The binder covers a largely acidic surface of YjaB, a putative bacterial N-acetyltransferase, where a group of helices bearing aromatic side chains lies beside a loop rich in glutamate and aspartate. The starting design is a helical minibinder of 90 residues.

Target sequence: MENKYIRKATEKDVSRVAEILIFNYRLNFYPIFKSDEYYFNELQVIDEAKRFYTDKQRFNNTYVYDDGAVKGFITVMNGEVDKLFVEPILQGNGIGAQLLEYAIDNCGAESLWALEKNVRAIEFYSRHGFRHSGEKKLEEDTDEYLLRLVK

Starting design: LFMEFMREKMEKGLSKGEQERVEELFQRLAQGDMEALDEIRALMNRIGISDEILAMYLLIRLRHAKFEVDDEQAEIIDKVEEVVEERLLN

The binder's N-terminus and first helix meet target Tyr25, Tyr38, Arg51 and Asp141, among others. Its fourth helix runs from target Glu37, past Phe33, to Leu138 and Tyr145. All structures and outcomes described here are computed, and none has been measured in the laboratory. Each step edits the best design so far, called the incumbent, and is judged against it.

The first step, E4R, reverses the charge of a first-helix glutamate that lies against target Arg51 and forms a salt bridge with it. This edit within the binding region is predicted to favor binding, and the variant becomes the incumbent. Arg4 pairs with target Glu48 while still touching Arg51, and binder Arg63 gains contact with target Phe33. The new salt bridge, on a generally acidic surface, probably outweighs the repulsion from Arg51.

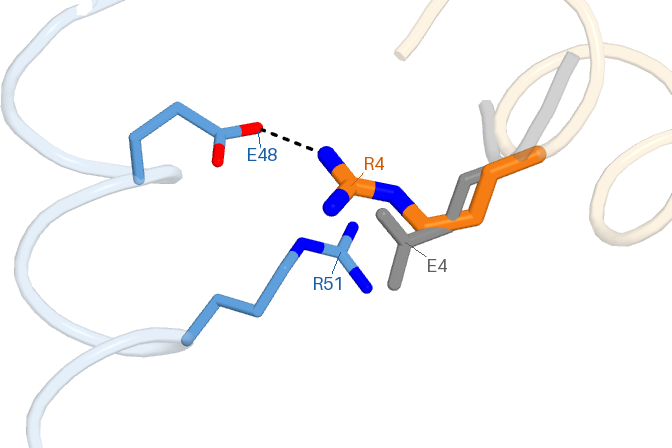
E4R beside target Glu48 and Arg51, with the old side chain in gray, the new one in orange and target residues in blue. In every panel, a dashed line is a polar contact in that particular model; the text goes by what most predictions agree on, which may be fewer bonds.

E52D shortens a fourth-helix glutamate that hydrogen-bonds to target Ser35 and the backbone of Asp36 and Glu37, close to the like charge of Glu37. The computed verdict is that the edit is inconsequential, so the incumbent stays. Asp52 keeps the bonds to Ser35 and the Glu37 backbone and rests against Glu37. This may offset losing both the Asp36 bond and that from binder Ser50 to Glu37.

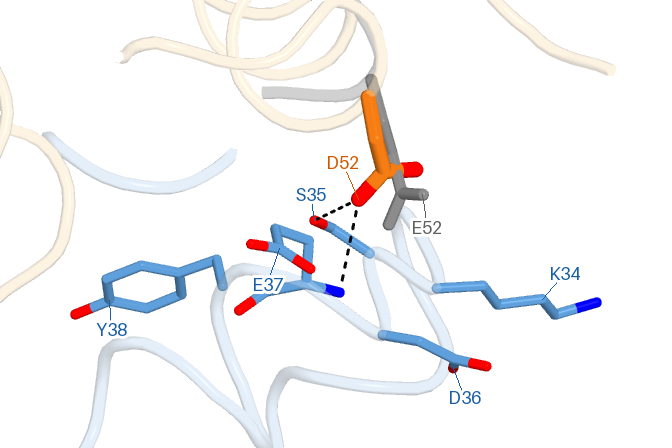
E52D beside the target stretch from Lys34 to Tyr38.

The binder is next changed by M3L, at a first-helix methionine lying against target Glu140 and Asp141. What follows for predicted binding is impairment, and Met3 is retained. Leu3 preserves the backbone hydrogen bond to Asp141 but packs only against Glu140, suggesting that the longer, unbranched methionine follows this loop more closely.

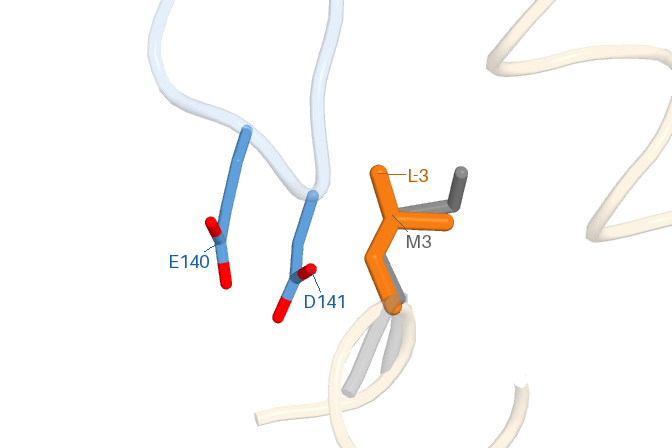
M3L with target Glu140 and Asp141.

L1H/M3W/F5V/H64N alters both contacting segments. Binder Leu1 touches target Tyr25, Met3 touches Glu140 and Asp141, and Phe5 touches Tyr38 and Glu42. Binder His64 rests on target Leu138 and Glu140 and bonds to the backbone of Glu139 and Thr142. Modeling suggests that the binder loses much of its affinity, and the edits are discarded. The variant cannot be placed reliably on the target, and no single edit can be blamed.

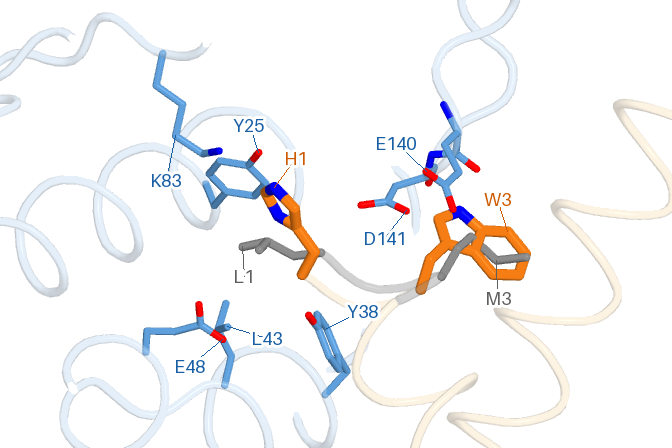
L1H and M3W, overlaid on the earlier design's pose, near target Tyr25, Tyr38, Glu140 and Asp141.

F2Y adds a hydroxyl to a first-helix ring that lies on target Tyr38, in a residue whose backbone bonds to Tyr38 and Asp141. The prediction: a worse binder, which is not kept. Tyr2 retains these contacts and adds a backbone bond to target Tyr25, while binder Glu52 loses its bond to the backbone of target Glu37. The contacts do not clearly explain the decline.

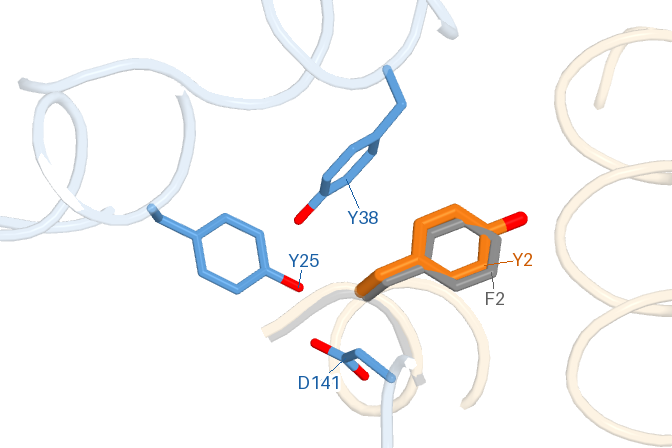
F2Y among target Tyr25, Tyr38 and Asp141.

Under evaluation next is L1M/F2I/I53E/R63K. Binder Leu1 and Phe2 touch target Tyr25 and Tyr38, respectively; on the fourth helix, Ile53 meets target Glu37 and Tyr38, and Arg63 meets Phe33 and Asp143. The result is expected to bind far more loosely than the incumbent and is dropped. No dependable bound arrangement emerges. Glu53 could be repelled by target Glu37, although its effect is not isolated.

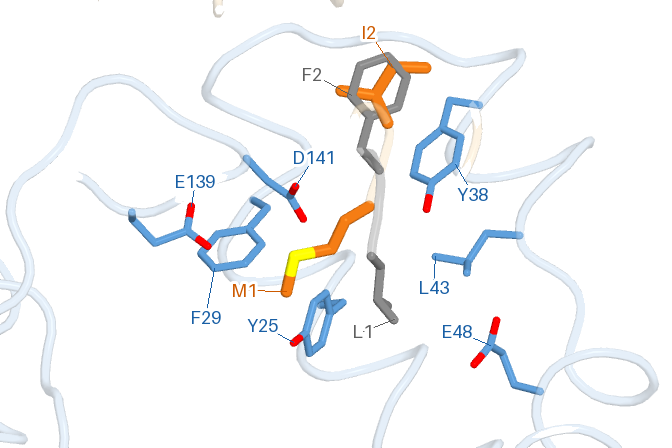
L1M and F2I, superimposed on the earlier design's pose, near target Tyr25, Phe29, Tyr38 and Asp141.

L1M/E8W/I53R/R63H again replaces binder Leu1, Ile53 and Arg63, with the contacts just described, along with Glu8, the first-helix salt-bridge partner of target Arg51. Together these edits are predicted to disfavor binding strongly, and the incumbent stands. The variant's position on the target is too uncertain to assign contacts. Loss of the salt bridge and disturbed packing at binder position 53 are both plausible contributors.

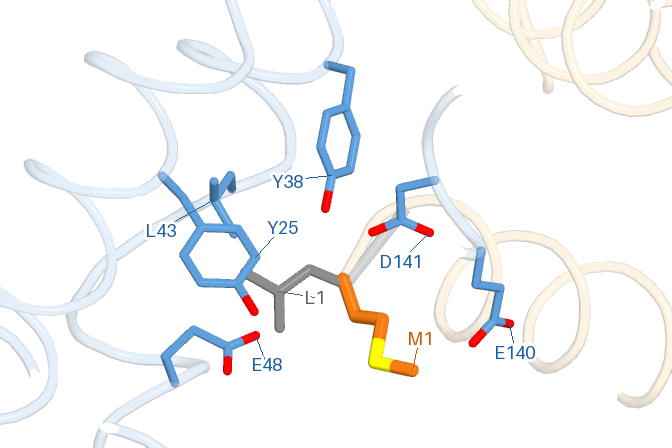
L1M, laid onto the earlier design's pose, near target Tyr25, Tyr38, Leu43 and Asp141.

F67R replaces a fourth-helix phenylalanine that rests on target Leu138 and Tyr145. The computed effect is inconsequential, and the edit is not adopted. Arg67 touches the same residues and hydrogen-bonds to the backbone of target Asp143. Its long side chain apparently supplies enough contact to stand in for the ring.

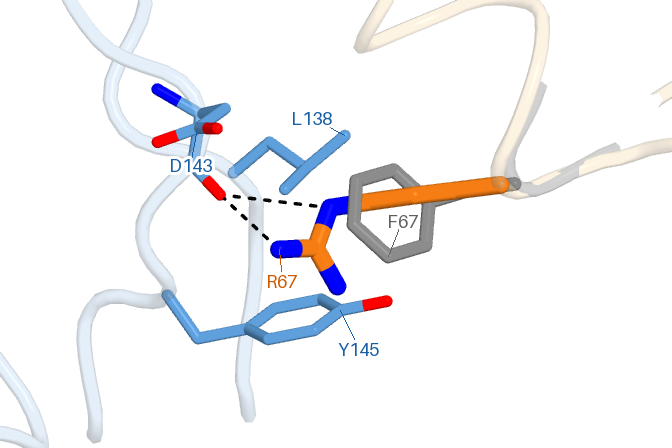
F67R with target Leu138, Asp143 and Tyr145.

With F2L, the binder gives up the first-helix ring at position 2 that lies against target Tyr38. The predicted consequence is impaired binding, so Phe2 remains. Leu2 still touches Tyr38, and new backbone bonds link it to target Tyr25 and binder Leu1 to Tyr38. Binder Met56 reaches target Ser35, while binder Glu52 loses its bond to the Glu37 backbone, as with F2Y. Phenylalanine may simply fit better than either replacement, in a way the contacts do not reveal.

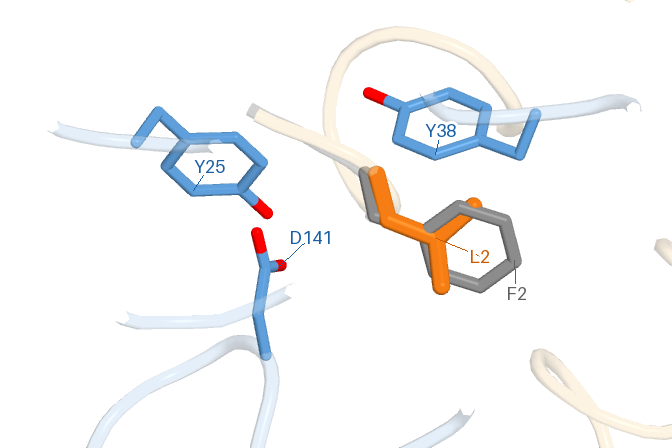
F2L among target Tyr25, Tyr38 and Asp141.

K16E/E52D/L59T/F67H combines an edit at binder Lys16, a second-helix residue without persistent target contact, with edits along the fourth helix. There Glu52 bonds to target Ser35 and the adjoining backbone, Leu59 only grazes target Phe33, and Phe67 rests on target Leu138 and Tyr145. Modeling suggests that the binder gains affinity, and all four edits pass into the incumbent.

Asp52 holds Ser35 and touches Glu37, Thr59 settles against Phe33, and His67 keeps the old ring's contacts while hydrogen-bonding to Tyr145. Binder Met3 and Arg63 lose their packing against target Asp141 and Phe33, respectively, and binder Ser50 its bond to Glu37. Since E52D alone is neutral, the gain probably involves the other edits, whose shares cannot be separated.

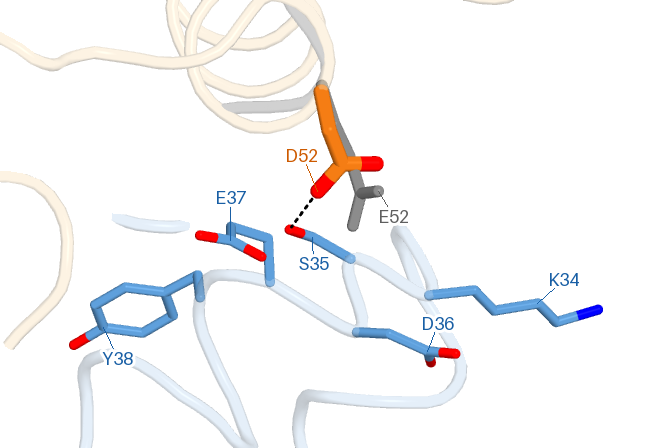
E52D within the combined variant, beside target Lys34 through Tyr38.

V83I enlarges a valine in the binder's fifth helix that has no lasting contact with the target. The prediction: no change in binding, and the incumbent is retained. Ile83 likewise stays out of the interface, which probably explains the indifference.

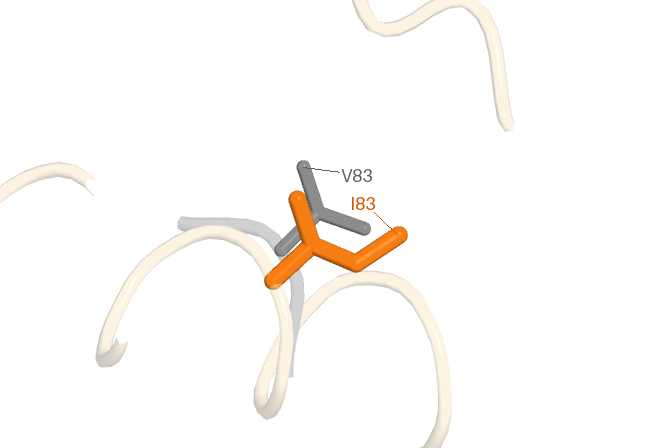
V83I, with no target residue near enough to be drawn.

The edit now evaluated is M56H, at a fourth-helix methionine lying against target Phe33 and Tyr39. The resulting design is expected to bind more tightly than the incumbent and replaces it. His56 keeps both contacts, reaches target Ser35 and hydrogen-bonds to Tyr39. Binder His67 gains a bond to the backbone of target Asp143, while binder Arg63 loses a salt bridge to that residue. An imidazole plausibly suits this site because it offers both a flat face and a polar edge.

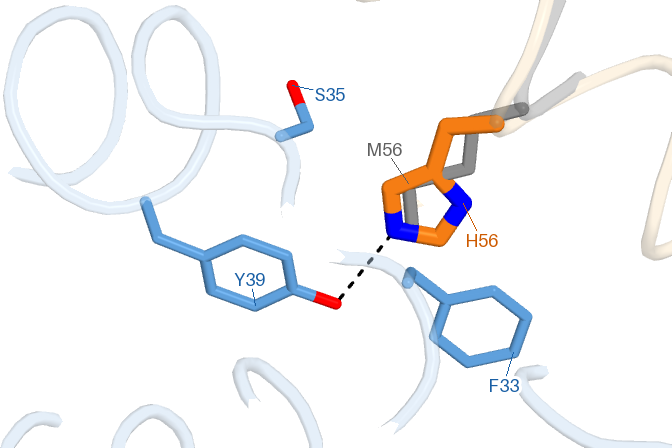
M56H with target Phe33, Ser35 and Tyr39.

I60R puts a long, charged side chain where a fourth-helix isoleucine touches target Phe33 and Asp141. This edit is predicted to disfavor binding strongly and is rejected. Arg60 keeps both contacts and bonds to the Asp141 backbone, but binder His67 loses its hydrogen bond to target Tyr145. Crowding, or the cost of stripping water from the charge, may outweigh any attraction to the acidic loop.

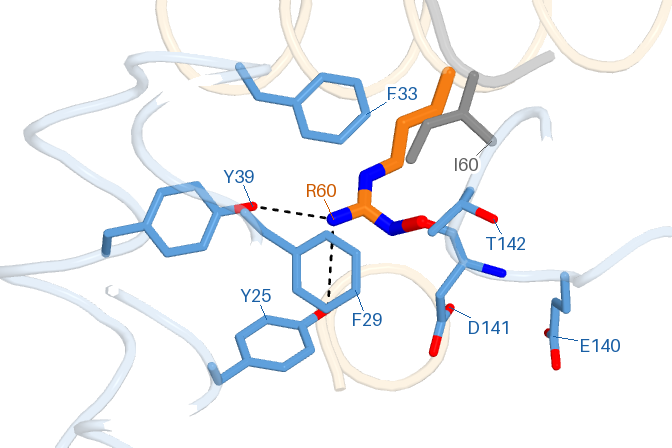
I60R near target Phe29, Phe33, Tyr39 and Asp141.

I53P replaces the fourth-helix isoleucine that lies on target Glu37 and Tyr38. The computed verdict is that it is highly detrimental, and Ile53 stays. The variant has no trustworthy placement on the target. Proline lacks the amide hydrogen used in helical bonding, so it may distort the helix as well as remove the isoleucine's packing.

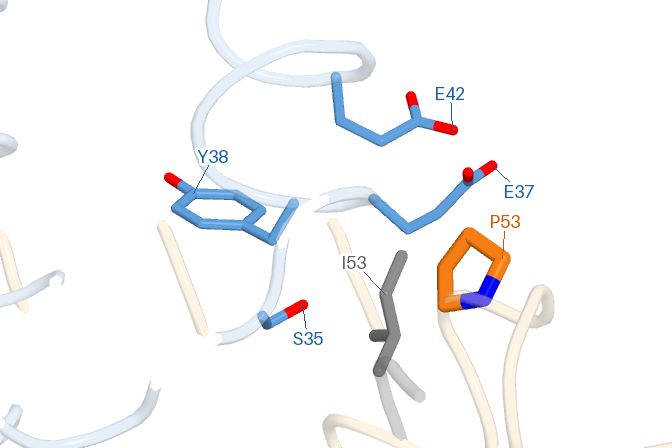
I53P, overlaid on the earlier design's pose, near target Ser35, Glu37, Tyr38 and Glu42.

The binder is then changed by H56L, removing the histidine that touches target Phe33, Ser35 and Tyr39 and bonds to Tyr39. Predicted binding is impaired, and His56 is kept. Leu56 touches Phe33, Ser35 and Tyr38 but leaves Tyr39, while binder Ile53 reaches target Glu42 and binder Arg63 regains its salt bridge to Asp143. That both leucine and methionine fall short of histidine suggests that the Tyr39 hydrogen bond matters.

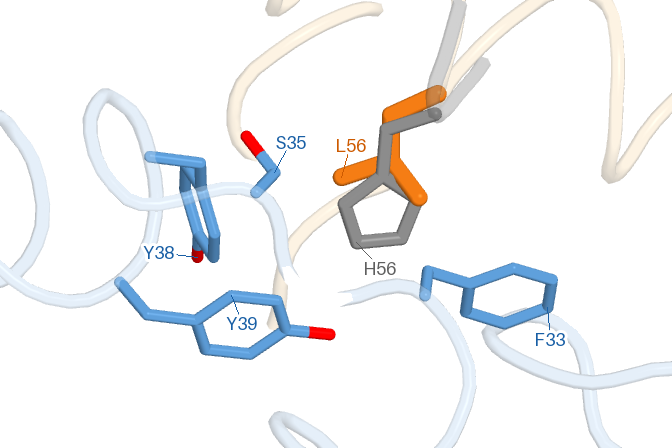
H56L with target Phe33, Ser35, Tyr38 and Tyr39.

The best design overall carries E4R/K16E/E52D/M56H/L59T/F67H. It is predicted to bind far better than the starting design, and its interface is modeled with confidence.

Final design: LFMRFMREKMEKGLSEGEQERVEELFQRLAQGDMEALDEIRALMNRIGISDDILAHYLTIRLRHAKHEVDDEQAEIIDKVEEVVEERLLN

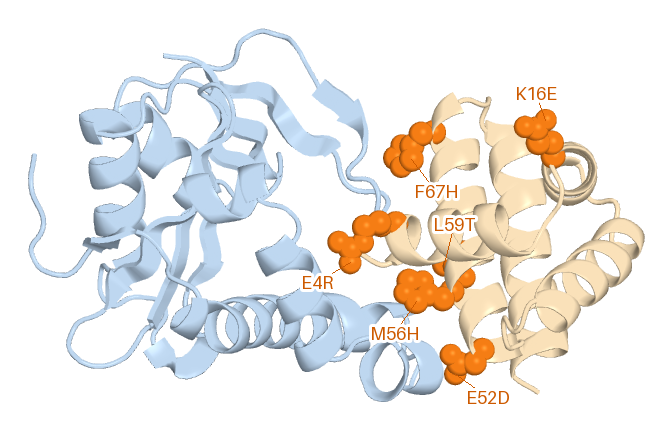
The whole final complex, with the target in pale blue, the binder in pale orange and side chains that differ from the start as orange spheres.

The predictions favor a binder that engages YjaB through its N-terminal segment and fourth helix. In the former, binder residues 1 to 3 offer backbone hydrogen bonds to target Asp141, with Phe2 preferred to tyrosine or leucine and Met3 to leucine. Binder Leu1 and Phe5 supply hydrophobic contact with target Tyr25 and Tyr38. Binder Arg4, Arg7 and Glu8 pair with target Glu48, Glu140 and Arg51, respectively, although of these only Arg4 is tested alone.

Along the fourth helix, the predictions favor isoleucine at binder positions 53 and 60, and at 56 a histidine able to both pack and bond to target Tyr39. Binder His64 bonds to the backbone of the acidic loop. Position 52 accepts either acidic residue beside target Ser35, position 67 tolerates phenylalanine, arginine or histidine against target Leu138 and Tyr145, and binder Thr59 and His67 are supported only in combination. The edits to avoid most are proline at 53, arginine at 60 despite its acidic neighbors, and the simultaneous replacement of several contact residues across both segments.